The starting design is a nanobody of 121 residues, modelled against a bAvd-like domain-containing protein from Desulfobacterales. It lies across the target's helices, touching them with all three CDR loops, while its framework meets the target's N-terminal tail. Structures and outcomes here are all computed, and none has been checked in the laboratory.

Target: MTLQTGDIHALTRVYDLLLWIIPVLEKYPKTQKFLLADRIETGLLDIQDLLLQAVYTKQKLQALHQSNMRLEQIRFLIRLSKDLRFLGLKQYEHASGRVDEIGREIGGWIRHCRGRETQ

Starting nanobody: DVQLQESGGGSVQAGGSLTLSCTASGLDLRFFILGWYRQAPGKERELIATISARGKTIYKDSVQGRFIITRDNTGDNTKSTVTLQMNRLKPEDTAVYYCNTLVFPYIEHTWGQGTRVTVSS

Residues are numbered sequentially along each chain, not by an antibody scheme. In CDR1, Phe31 rests on target Tyr15, Leu18 and Ile22. In CDR2, Thr50 hydrogen-bonds to target Tyr56, and Arg54 forms salt bridges with target Asp46 and Asp49. CDR3 covers the target between Leu3 and Tyr15. Each step makes substitutions in the baseline, the best design so far, and is compared with it.

The first step changes Leu27 to Met, Thr50 to Phe and Val103 to Ser, and the variant is expected to be a weaker binder. It has no reliable pose, so its contacts cannot be read. Phenylalanine lacks the hydroxyl that Thr50 offers target Tyr56, and serine is a poorer partner than valine for target Tyr15. Either could matter, and the baseline stays.

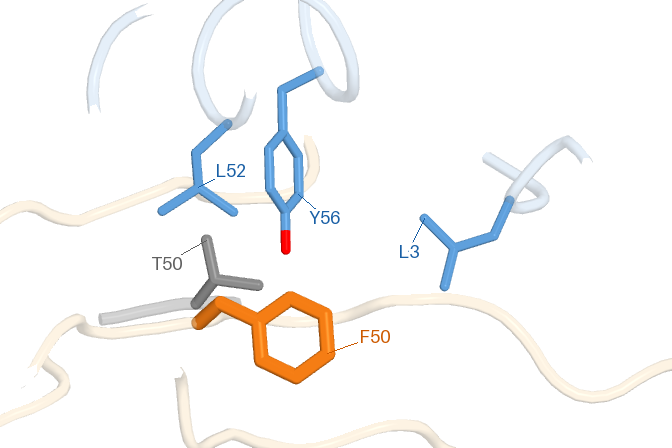
Thr50 to Phe, laid onto the earlier pose near target Leu3, Leu52 and Tyr56, with the old side chain gray, the new one orange and target residues blue. In every panel, a dashed line is a polar contact in that particular model; only those that persist from model to model count as bonds in the text.

With Asp28 to Ile, Phe31 to His and Thr50 to Lys, computed binding goes down sharply. The model cannot place this variant with confidence. Histidine brings polarity to Phe31's hydrophobic patch, and lysine puts a charge where Thr50 meets target Leu52 and Tyr56, but their effects cannot be separated.

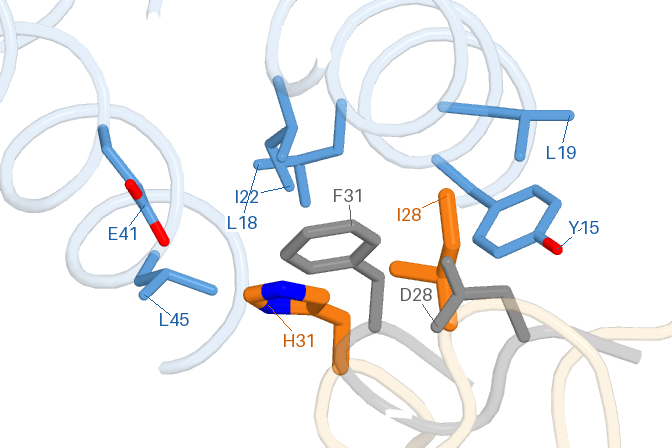
Phe31 to His and Asp28 to Ile, with target Tyr15, Leu18, Leu19, Ile22, Glu41 and Leu45.

Asp28 to Phe, made alone, outperforms the baseline in silico. The aspartate only grazes target Tyr15, whereas the ring packs against target Leu19. Covering this nonpolar side chain probably outweighs the loss of Phe31's contact with target Leu18 and of Thr50's backbone hydrogen bond. Phe28 is carried forward.

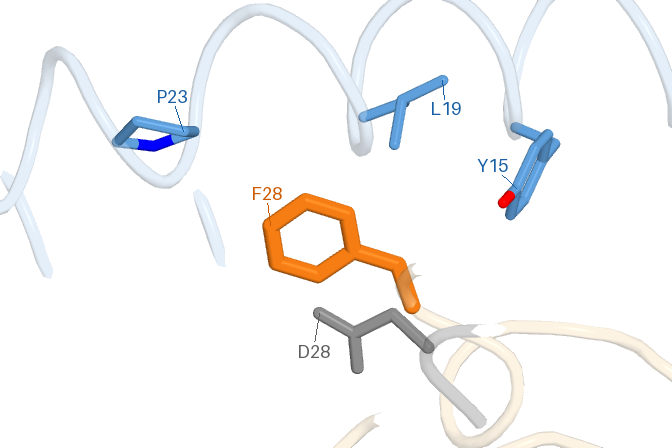
Asp28 to Phe, with target Tyr15, Leu19 and Pro23.

Changing Phe32 to Tyr leaves computed binding about level. The ring still lies against target Tyr15 and adds a hydrogen bond to it, while Phe104 loses touch with target His9. A new hydrogen bond may merely replace one made to water. The substitution is not kept.

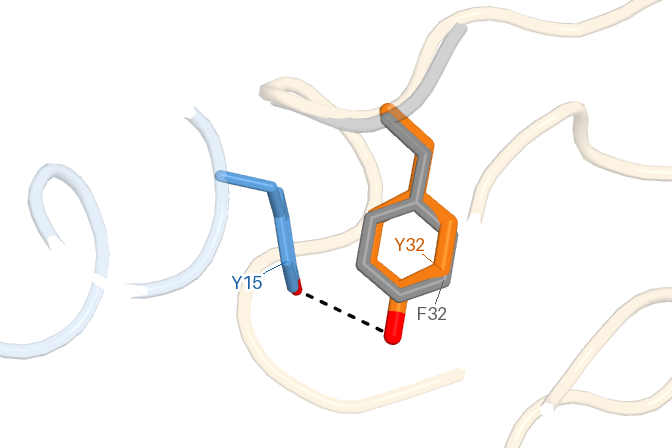
Phe32 to Tyr, with target Tyr15.

The next step combines Ile33 to Ala, Lys56 to Leu and Ile58 to Leu, and the result is far superior by the score. Ala33 keeps target Leu52 but gives up target Leu11 and Gln48. Leu56 reaches target Gln53 as well as Asp49, and Leu58 retains the isoleucine's partners, target Leu52, Gln53 and Tyr56. Phe28 now meets target Ile22 and Pro23, although some other contacts lapse. The loops may settle more comfortably, but no single substitution can be credited. All three enter the baseline.

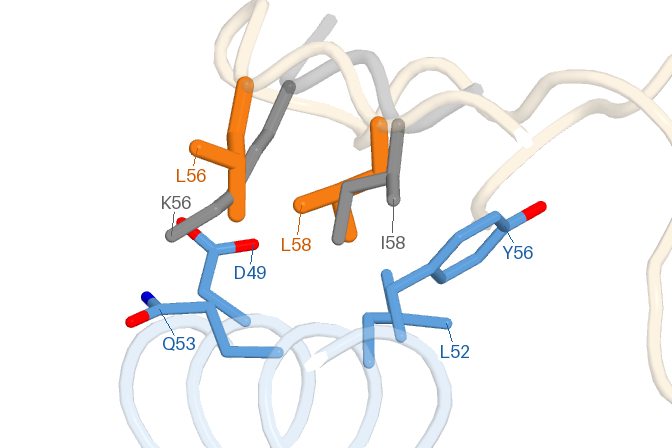
Ile58 to Leu and Lys56 to Leu, with target Asp49, Leu52, Gln53 and Tyr56.

A variant with Phe31 to Asp, Ser52 to Thr and Ala53 to Leu is expected to be a much weaker binder. No dependable pose emerges. Aspartate replaces a ring lying on target Ile22, Glu41 and Leu45, so it could both lose packing and repel the glutamate. The other substitutions might crowd CDR2 where Ser52 hydrogen-bonds to target Asp49.

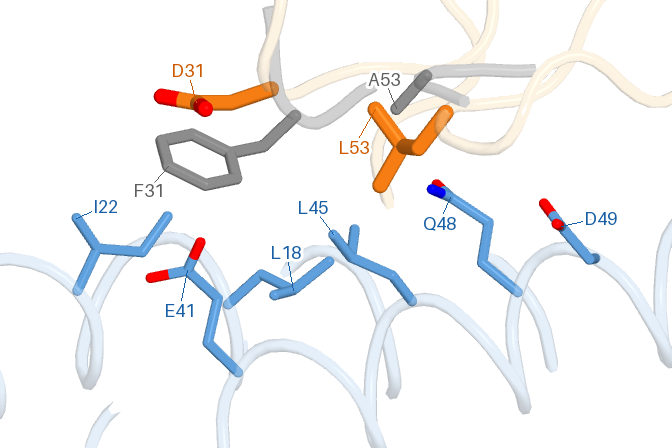
Phe31 to Asp and Ala53 to Leu, laid onto the earlier pose, with target Leu18, Ile22, Glu41, Leu45, Gln48 and Asp49.

Phe28 to Thr underperforms in silico. The ring's packing on target Ile22 and Pro23 disappears, and threonine finds no lasting partner. Phe32 also slips off target Leu18. Taken with the earlier aspartate, this suggests that a short, polar side chain cannot make use of this nonpolar patch. Phe28 stays.

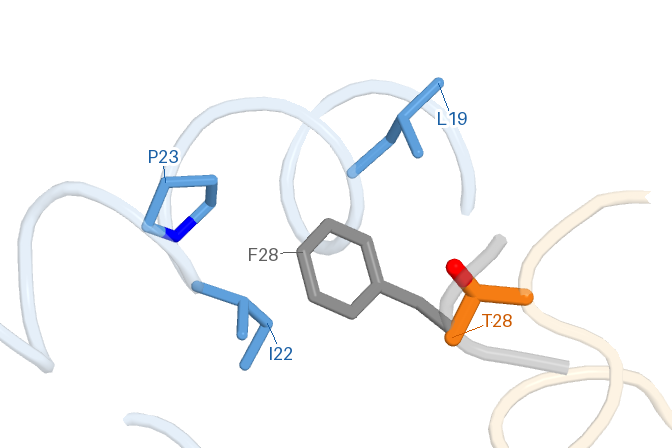
Phe28 to Thr, with target Leu19, Ile22 and Pro23.

Computed binding goes down steeply on changing Thr50 to Val. Valine has nearly the same shape and still packs on target Leu52 and Tyr56, but cannot hydrogen-bond to the tyrosine. Arg54 also loses its salt bridge to target Asp49, and Leu47 its backbone hydrogen bond to target Met1. The hydroxyl appears to help position the wider interface, and Thr50 is retained.

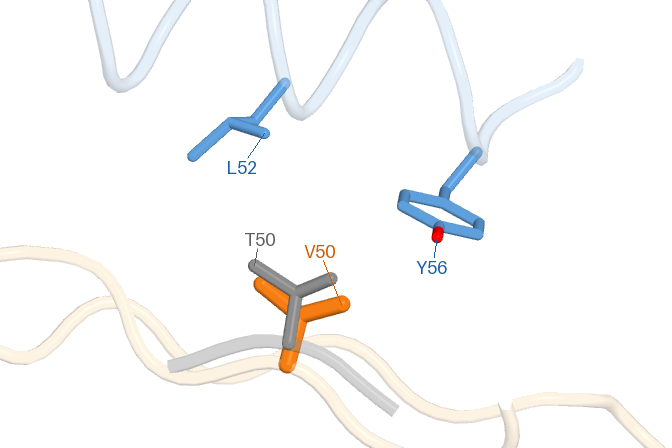
Thr50 to Val, with target Leu52 and Tyr56.

Leu56 to Tyr is far inferior by the score. Leucine touches both Asp49 and Gln53 of the target, while tyrosine keeps only Asp49. The long, rigid ring may fit poorly between these neighbours on the helix, although the lost contact seems a small cause for so large a drop.

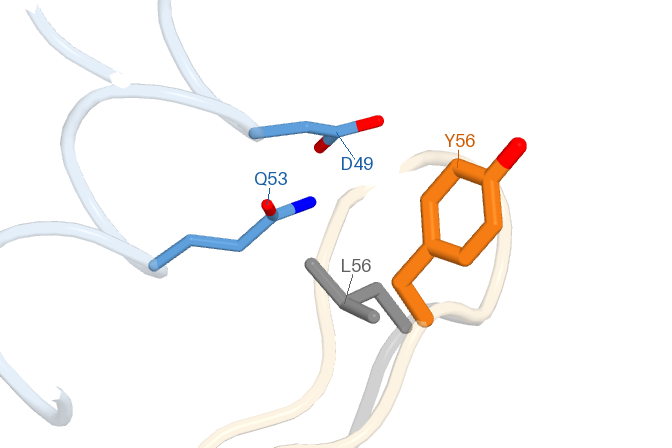
Leu56 to Tyr, with target Asp49 and Gln53.

Together, Phe32 to Leu, Leu56 to His and Phe104 to His underperform badly in silico. The pose is too uncertain to interpret. In the baseline, Phe32 lies on target Tyr15 and Leu18, and Phe104 only brushes target Tyr15. A polar ring at 56 may disturb the fit against target Asp49 and Gln53, but the cause remains open.

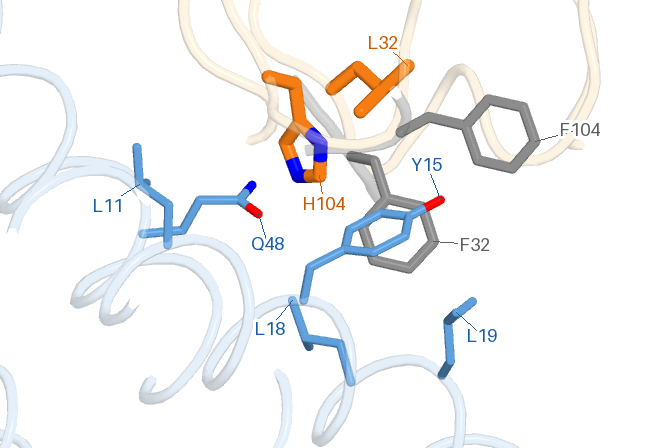
Phe32 to Leu and Phe104 to His, with target Leu11, Tyr15, Leu18, Leu19 and Gln48.

Arg54 to His, Leu58 to Trp and Tyr106 to His give a design expected to be a far weaker binder. The nanobody shifts on the target. His54, shorter than arginine and mostly uncharged, keeps target Leu45 but forms no salt bridges with the aspartates. Trp58 holds only target Tyr56, and His106 lets go of target Ile8. Any of these losses may contribute, and the baseline is unchanged.

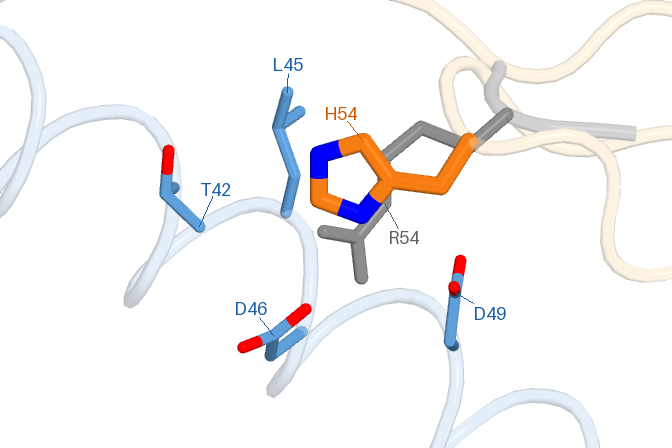
Arg54 to His, with target Thr42, Leu45, Asp46 and Asp49.

When Phe32 to Ala is made alone, computed binding goes up. Alanine still touches target Tyr15, though no longer Leu18, and Phe28 leaves target Ile22 and Pro23. In exchange, Ala53 gains a backbone hydrogen bond to target Gln48, Leu102 packs on target Leu11, and Phe104 on target Ile8. Since tyrosine brought no benefit either, a ring here seems dispensable, and removing it may let the other loops seat better. Ala32 joins the baseline.

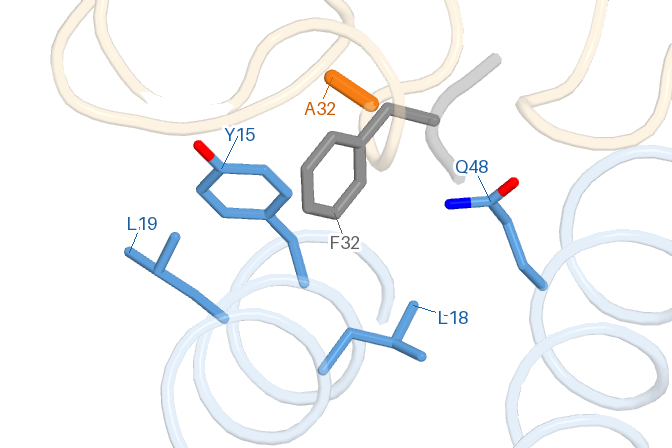
Phe32 to Ala, with target Tyr15, Leu18, Leu19 and Gln48.

The combination of Ala33 to Gly, Thr50 to Ser and Tyr59 to Phe is markedly inferior by the score. The pose moves, none of the new residues holds a stable contact, and Glu46 and Leu47 lose their hydrogen bonds to target Met1. Glycine and serine each remove a methyl group from a residue that packed on target Leu52. A hydroxyl at 50 may therefore not suffice, though this step cannot isolate it.

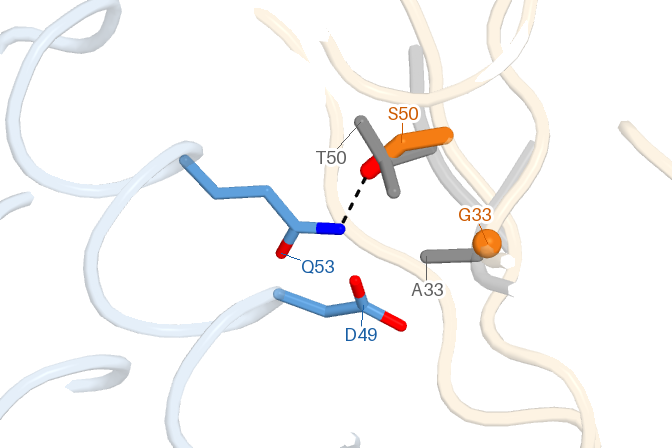
Thr50 to Ser and Ala33 to Gly, with the old binder laid onto the new pose, near target Asp49 and Gln53.

Leu58 to Tyr sends computed binding far down. Tyrosine touches the same target residues, Leu52, Gln53 and Tyr56, but neighbouring Leu56 loses target Gln53, while Val103 gains target Leu11. The contacts explain little of the drop. The ring may be too bulky for a site that accepts leucine and isoleucine, and Leu58 remains.

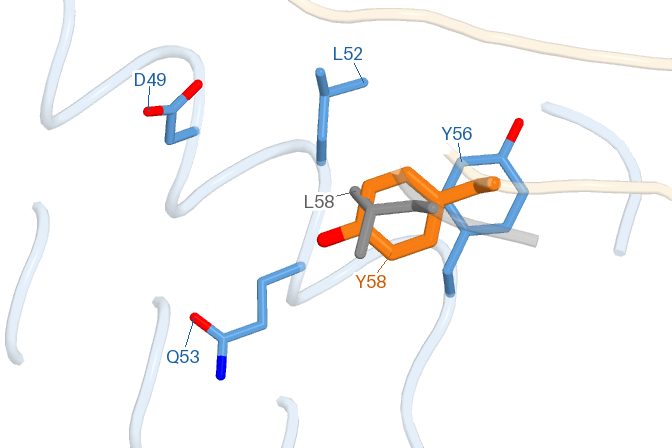
Leu58 to Tyr, with target Asp49, Leu52, Gln53 and Tyr56.

With Arg54 to Trp, Leu58 to Ala and Tyr59 to Trp, the design is expected to be a much weaker binder. The model finds no convincing placement. Tryptophan cannot form Arg54's salt bridges, and alanine offers little to cover target Leu52 and Tyr56. Both are plausible causes, and a larger ring at 59, which scarcely touched the target, may also play a part.

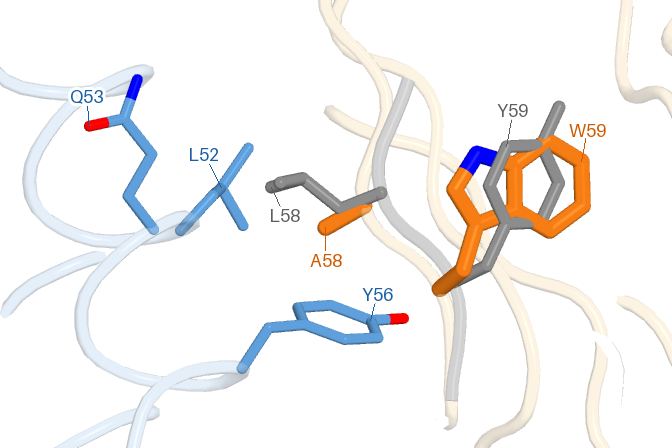
Leu58 to Ala and Tyr59 to Trp, laid onto the earlier pose, with target Leu52, Gln53 and Tyr56.

Arg30 to Leu, Thr50 to Ile and Leu56 to Tyr underperform by a wide margin in silico. Again the pose is unresolved. Arg30 has no regular target partner in the baseline. However, isoleucine lacks the hydroxyl just as valine does, and tyrosine at 56 has already fared poorly alone, so these are the likelier causes. None is kept.

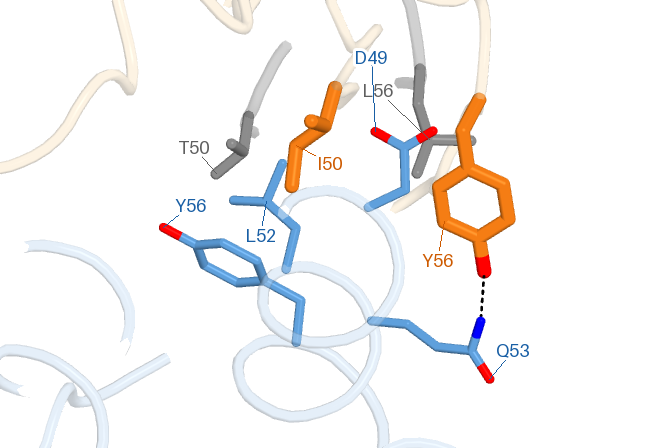
Thr50 to Ile and Leu56 to Tyr, with target Asp49, Leu52, Gln53 and Tyr56.

The best design overall carries Asp28 to Phe, Phe32 to Ala, Ile33 to Ala, Lys56 to Leu and Ile58 to Leu. It is far superior to the start by the score, and its interface is predicted with confidence.

Final nanobody: DVQLQESGGGSVQAGGSLTLSCTASGLFLRFAALGWYRQAPGKERELIATISARGLTLYKDSVQGRFIITRDNTGDNTKSTVTLQMNRLKPEDTAVYYCNTLVFPYIEHTWGQGTRVTVSS

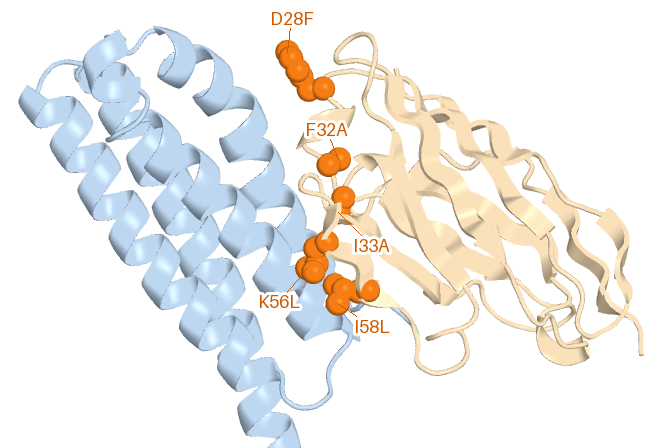
The whole final complex, with the target pale blue, the binder pale orange and the side chains that differ from the start as orange spheres.

Against this target, the predictions favor a CDR1 with aromatic rings at 28 and 31, covering target Tyr15, Leu19 and Ile22, followed by small side chains at 32 and 33. In CDR2 they favor threonine at 50, which both packs on and hydrogen-bonds to target Tyr56, and leucines at 56 and 58 along target Asp49, Leu52, Gln53 and Tyr56. Ser52 and Arg54 supply polar partners for the target's aspartates, while hydrophobic Leu102, Val103 and Phe104 cover the first helix and framework Glu46 and Leu47 hold the tail. The preferences at 28, 32 and 50 rest on single substitutions, whereas Phe31, Ala33 and Arg54 were examined only in combinations. The predictions argue against a short polar residue at 28, loss of the hydroxyl at 50, and bulky rings at 56 or 58.